The target was a tRNA intron endonuclease catalytic domain-containing protein from Sulfolobaceae, possibly a single domain of it: MAENNDIDKFIVINDLKQRGKKGRISGKYIYLESGNRKYIIKTINENNKVNIREIEDFVSFSSKIDKESVIAIVDKYGDVSYYFLSEIKLNKKGE

The starting binder was a nanobody, numbered sequentially and not by an antibody scheme: QVQLQESGGGLVQAGGSLRVSCAASGRLSDIKVTAWFRQAPGKEREFLAAMSRDGSTYYGDSVRGRFTISRDYAKNSVDLQLDGLRPEDTAVYYCAALMSRRYRSYGDDMFYWGQGTQVTVSS

Predicted complex (target, then binder):
Amino acid sequence: MAENNDIDKFIVINDLKQRGKKGRISGKYIYLESGNRKYIIKTINENNKVNIREIEDFVSFSSKIDKESVIAIVDKYGDVSYYFLSEIKLNKKGE
Amino acid sequence: QVQLQESGGGLVQAGGSLRVSCAASGRLSDIKVTAWFRQAPGKEREFLAAMSRDGSTYYGDSVRGRFTISRDYAKNSVDLQLDGLRPEDTAVYYCAALMSRRYRSYGDDMFYWGQGTQVTVSS
């Protein structure tokens, strides 16, 4: 289960390719340059239990870099949906 | 529906090589990604390599440079060449397929899995 994040990233890379976009896997995240914009993408598999700490780590890390933050969700059929963090309202204490 | 059958496992001495094959039958055109995993006793299943329909490949960090994924069009199989084998490579090797169309779900798992083939590397 925890080791499947590499294959989920490959699934997302292939989905991006089908959309005419070329992503690069680097560590935990996928990096994408498209037009004059730069993106950092965290992959989440719908079928896996998501640890809230992993989301917090991504938000914390991505807030420190000049890139648009995106969550890619791989559903149970291997289809990918993309969400900008600016479009996702996160209610956390102390924010 | 797709059926996957692994073959080519066995016992090999350290430093040796094996080729494991994943033969697929059924709706072959519906396979989006074919992947190889392994699972050693007491460990979580580990991703090794994957190949997409267009031939693109991706390798896990632990096996990069030692294992090679390829397609055999004559046999309709996706093979994994295992070189430089070490005792820690001992595991059951599994083939998995991600389907391009929504036919059926496998509970909480998006992959169709084969039964596995045992690879044992002696010191």

The site centred on a target helix bearing the hydrophobic I7, F10 and I11, with K17 further along and a hairpin from V74 to D79 alongside. The binder met the helix with its framework and all three CDRs, and CDR3 also reached the hairpin. Nothing was assayed, so every structure and effect on binding here is a model's prediction.

With A50W and R102S, predicted affinity fell far below that of the starting binder, which served as the working design. The binder's A50 (CDR2) had rested against target F10, and its R102 (CDR3) against target Y77. Tryptophan may have crowded the first contact, and serine may have been too short for the second. The variant could not be placed reliably, so its contacts were unknown.

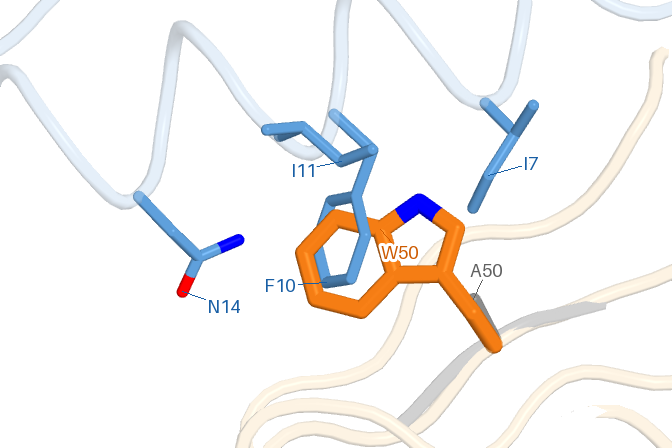
A50W laid onto the earlier pose near target I7, F10 and I11, with the old side chain gray, the new one orange and target residues blue. In every panel, a dashed line is a polar contact in that particular model; the description keeps to bonds found in a majority of the models.

For K32Y with M110L, the takeaway was that modelled binding deteriorated sharply, leaving no dependable pose. The binder's K32 (CDR1) had only grazed target G78, but its M110 (CDR3) had fitted against target I11, V74 and G78. Branched leucine may not have followed the path of flexible methionine.

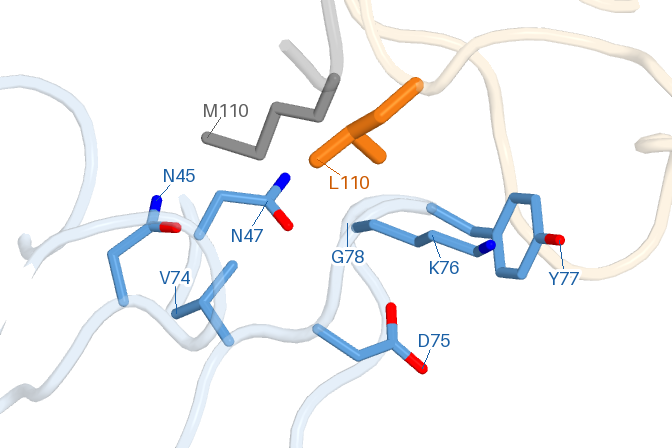
M110L laid onto the earlier pose near target V74, Y77 and G78.

The S56I and T57L variant was predicted to be a worse binder than the working design. In CDR2, S56 had hydrogen-bonded to target K17, while T57 had brushed target F10. The new arrangement was uncertain, but isoleucine has no hydroxyl to offer a lysine.

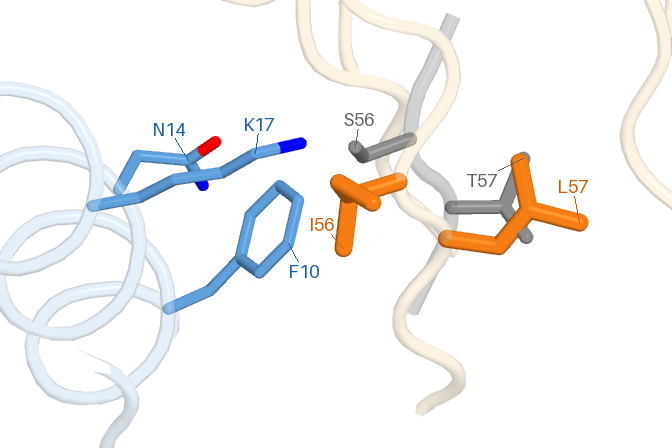
S56I and T57L near target F10, N14 and K17.

The binder was next changed by K32G and D109H, and computed binding was impaired. Its K32 had scarcely met the target, and D109 (CDR3) had no lasting contact. With no trustworthy pose for the variant, the contacts did not explain the loss.

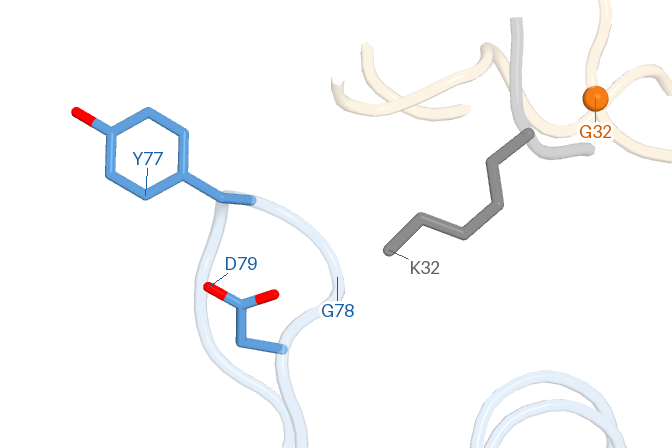
K32G near target Y77, G78 and D79.

The modelled interaction suffered with R102W and M110L, and the binder's placement became unclear. Both replacements altered side chains lying against the target's hairpin. M110L had now failed with two different partners, which cast suspicion on it without isolating it.

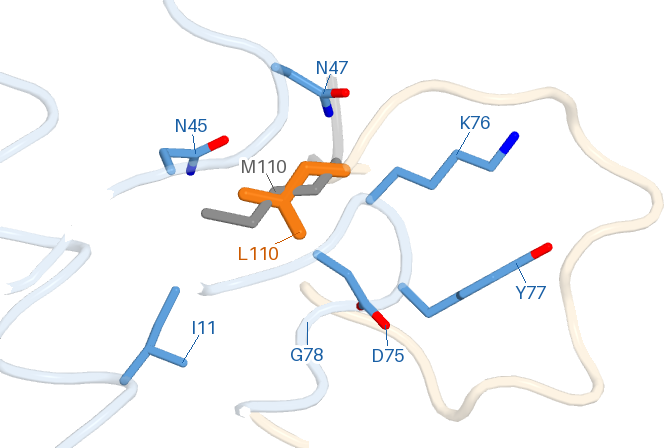
M110L near target I11, K76, Y77 and G78.

With Y58N and M110F, predicted affinity diminished, again without a reliable pose. The binder's Y58 (CDR2) had lain against target D6, F10 and I25, and asparagine offered less surface. At binder position 110, a rigid ring may have fitted the space beside the hairpin less well than methionine.

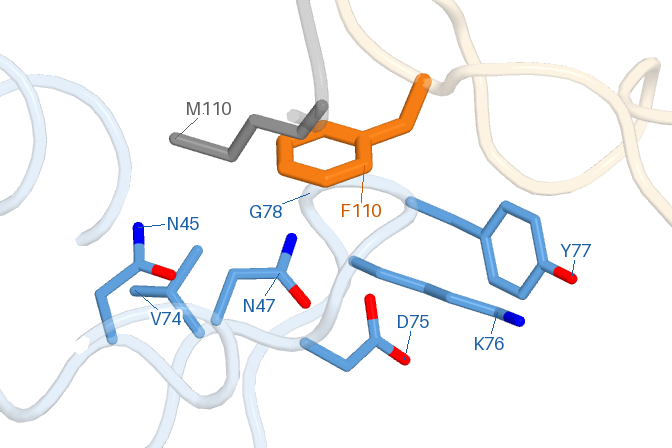
M110F laid onto the earlier pose near target V74, Y77 and G78.

For L98W with R102Y, computed binding deteriorated greatly. The binder's L98 (CDR3) had touched target I11, where tryptophan was plausibly too bulky, though no firm pose confirmed this. Tyrosine, like serine and tryptophan before it, also removed the long, positive R102 side chain from beside target Y77.

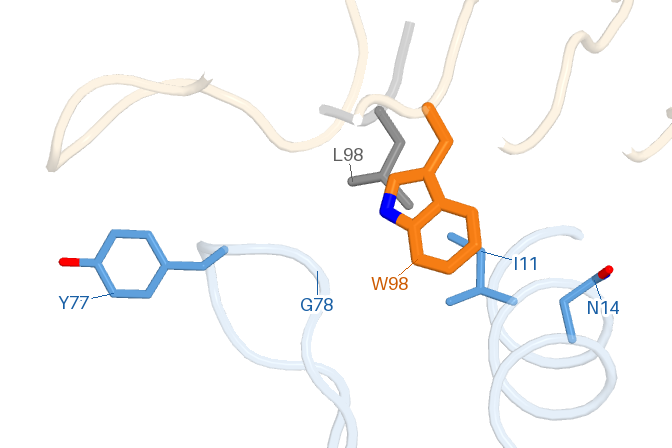
L98W near target I11, N14 and Y77.

The Y58E and L98F variant was predicted to be a far worse binder and could not be positioned with confidence. Glutamate put a negative charge where the binder's tyrosine had met target D6, inviting repulsion. Phenylalanine again brought a ring to the leucine's place beside target I11.

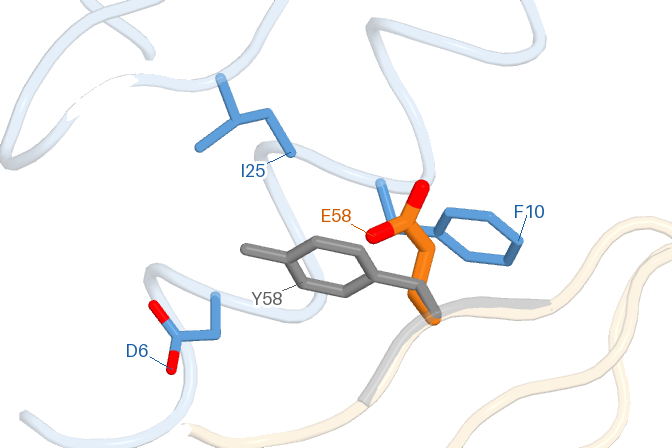
Y58E laid onto the earlier pose near target D6, F10 and I25.

D54L and F111D were then introduced, and a large impairment of modelled binding followed, with no settled pose. The binder's D54 (CDR2) had formed a salt bridge with target K17, and its F111 (CDR3) had covered target I7. The replacements mismatched both, offering a hydrocarbon to a charge and a charge to a hydrocarbon.

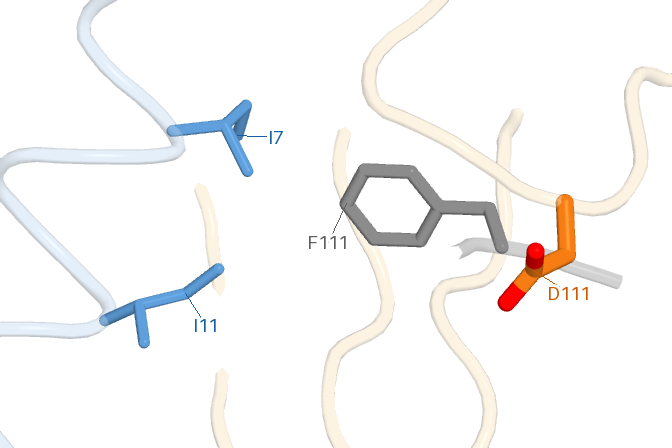
F111D near target I7 and I11.

The predicted interaction suffered with A50V and S56V, whose new contacts could not be established. Even valine may have been too large where the binder's A50 met target F10, and at position 56 it could not hydrogen-bond to target K17.

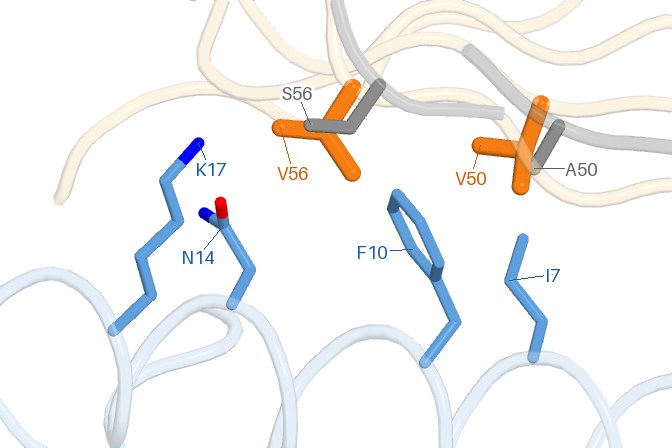
S56V and A50V near target I7, F10 and K17.

With V33I and S52A, predicted affinity improved over the working design. The binder's V33 (CDR1) had touched target F10, and the longer isoleucine reached I11 as well. In CDR2, A52 kept serine's contact with F10 while shedding a hydroxyl, which probably suited that nonpolar surface. The binder's R104 (CDR3) also gained contact with target Y77 and a salt bridge to target D79. Neither replacement could take sole credit, and both were carried into the new working design.

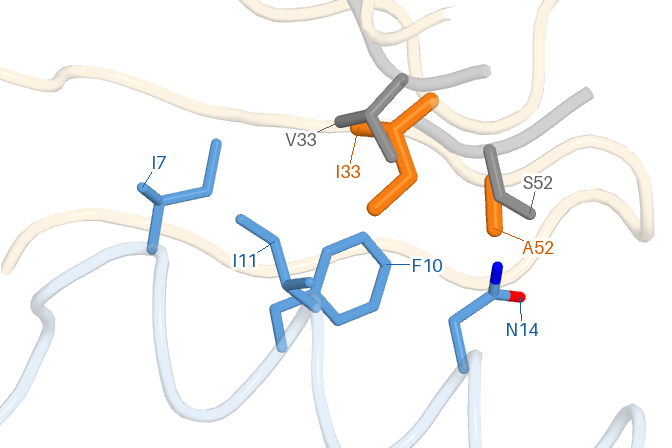
V33I and S52A near target I7, F10 and I11.

For Y59H with Y106P, modelled binding deteriorated steeply. Neither binder position, in CDR2 and CDR3 respectively, held a steady target contact before or after, yet the bridge from R104 to target D79 disappeared. Proline may have distorted CDR3, but direct contacts did not account for so large a loss.

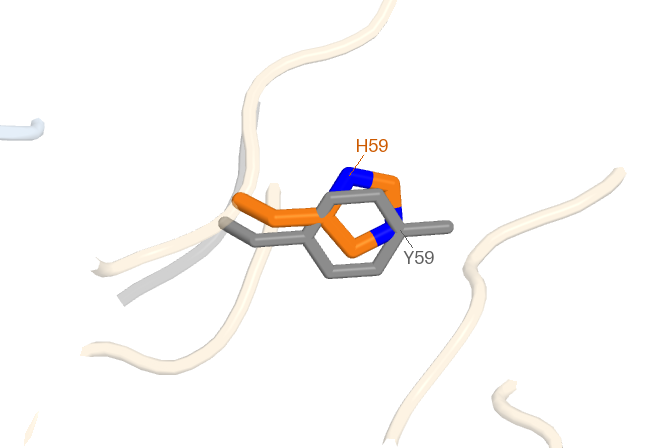
Y59H, with no target residue close enough to be drawn.

The S56D and M99L variant was predicted to be about as good a binder as the working design. Aspartate turned serine's hydrogen bond with target K17 into a salt bridge and also touched target F10, while CDR3 position 99 stayed out of steady contact. The extra charge pair brought no evident gain, and neither replacement was kept.

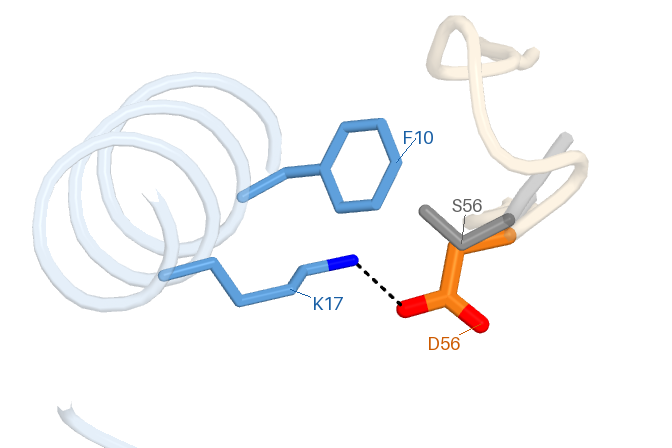
S56D near target F10 and K17.

The binder was changed by D54Q and R104Q, and what followed was weaker computed binding. Q54 traded the salt bridge with target K17 for a hydrogen bond to target N14. Q104 stayed against target Y77 and hydrogen-bonded to its backbone, but lost the bridge to D79. A backbone hydrogen bond between the binder's M110 and target K76 also vanished. The new neutral contacts apparently did not compensate.

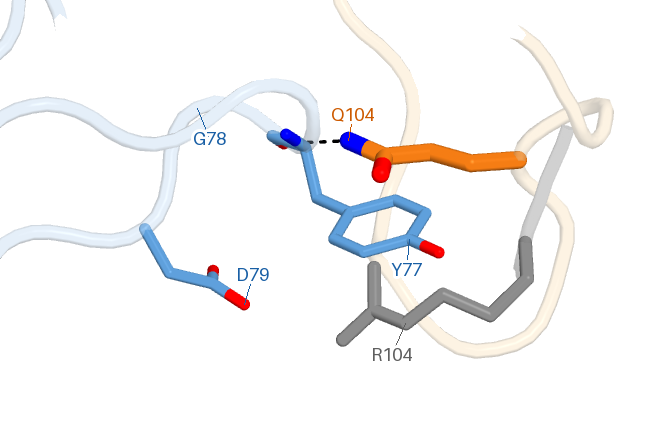
R104Q near target Y77, G78 and D79.

The predicted interaction also suffered with D54Q and D109G. This time the binder's Q54 merely skimmed target N14 and Q18, while position 109 grazed target K76 both before and after. The lost bridge to K17, shared with the previous variant, was the likelier cause.

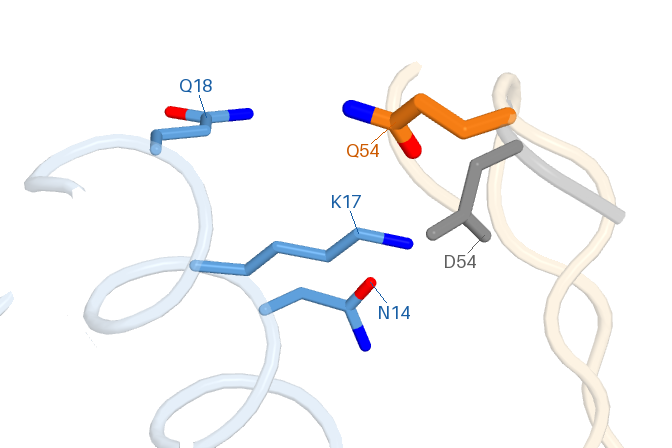
D54Q near target N14, K17 and Q18.

With I33V and S56V, predicted affinity dropped far below the working design's. Restoring valine at binder position 33 kept target F10 but gave up I11, and V56 only brushed target F10 and K17, without the hydrogen bond. Every variant with a hydrophobic residue at 56 had fared badly, though always with a second replacement.

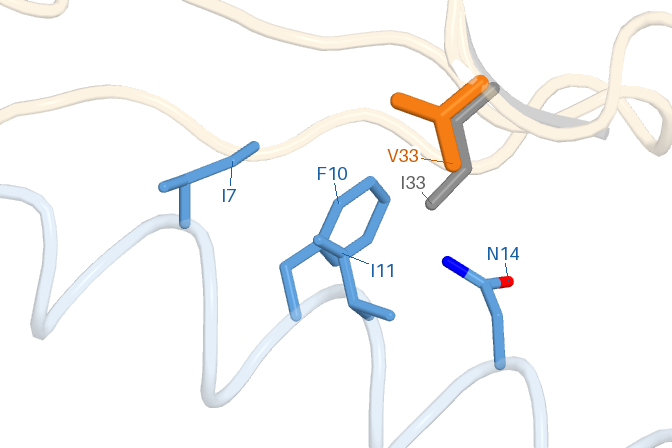
I33V near target I7, F10 and I11.

For A52V with S105T, modelled binding deteriorated markedly, and no dependable pose emerged. The binder's A52 had sat against target F10, while S105 (CDR3) had hardly reached target Y77. Since serine and alanine had both fitted at 52, branched valine may have exceeded the room available.

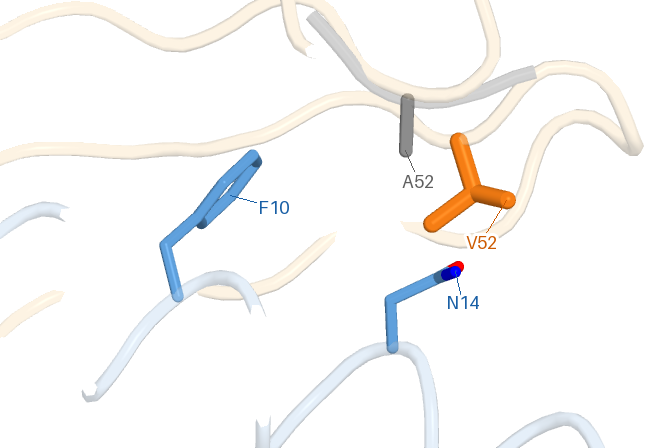
A52V near target F10 and N14.

The S56D and Y58G variant was predicted to bind about as well as the working design. D56 again paired with target K17, but G58 gave up the tyrosine's packing against target D6, F10 and I25, retaining only a slight touch on F10. The bridge from the binder's R104 to target D79 was lost too. Either those contacts were dispensable or D56 offset their loss, and the working design stayed unchanged.

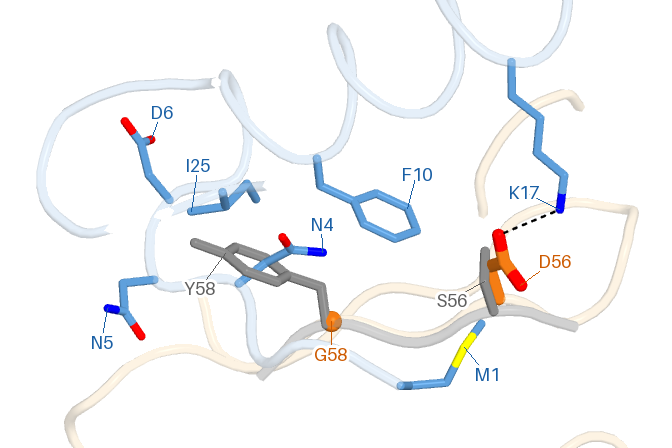
Y58G and S56D near target D6, F10, K17 and I25.

The binder was changed by R101K and R104Y, and predicted binding was enhanced. Both CDR3 arginines had formed salt bridges with target D79, and R104 had also lain against target Y77, yet neither new residue held a steady contact. The gains appeared elsewhere: the binder's Y58 packed against and hydrogen-bonded to target N4, and its framework D61 met target A2. A small shift in pose may have been responsible, as the local contacts did not explain the improvement. Both replacements were kept.

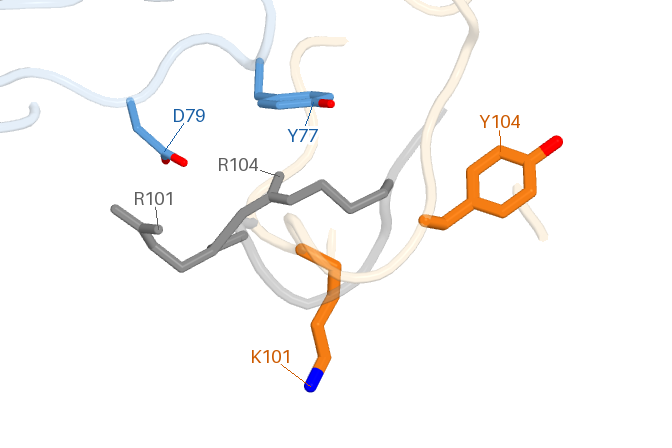
R104Y and R101K near target Y77 and D79.

The best design overall thus carried V33I, S52A, R101K and R104Y: QVQLQESGGGLVQAGGSLRVSCAASGRLSDIKITAWFRQAPGKEREFLAAMARDGSTYYGDSVRGRFTISRDYAKNSVDLQLDGLRPEDTAVYYCAALMSKRYYSYGDDMFYWGQGTQVTVSS

It was predicted to bind far better than the starting nanobody, with moderate confidence in its modelled interface.

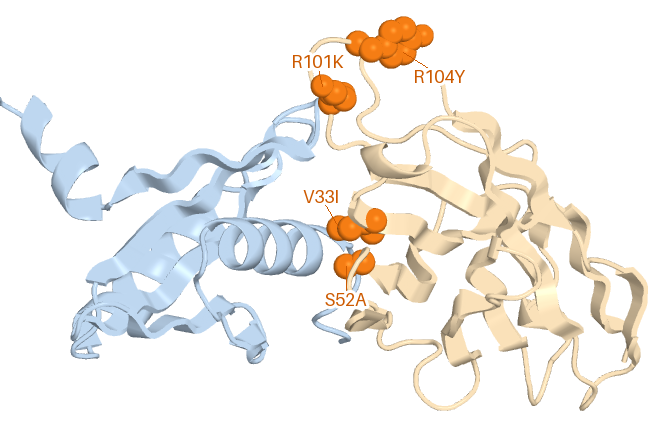
The whole final complex, with the target pale blue, the binder pale orange and side chains that differ from the start as orange spheres.

The predictions favored a close hydrophobic fit around the target's I7, F10 and I11. On the binder, that meant isoleucine at 33, small alanines at 50 and 52, leucine at 98 and phenylalanine at 47 and 111. Target K17 was best served by aspartate at 54, with serine or aspartate at 56.

At the target's hairpin, the predictions favored the binder's flexible M110, with its backbone hydrogen bond to K76, and R102, which in the final design lay against Y77 and bridged to D79. Arginines at binder positions 101 and 104 were not required. The binder's Y58 and D61 engaged the target's N-terminal residues, although glycine at 58 was tolerated alongside D56.

The predictions argued against added bulk at binder positions 50, 52 and 98, branched or aromatic residues at 110, hydrophobic residues facing target K17, negative charge at 58 or 111, and possibly proline at 106. Because replacements always came in pairs, each of these preferences remained an inference.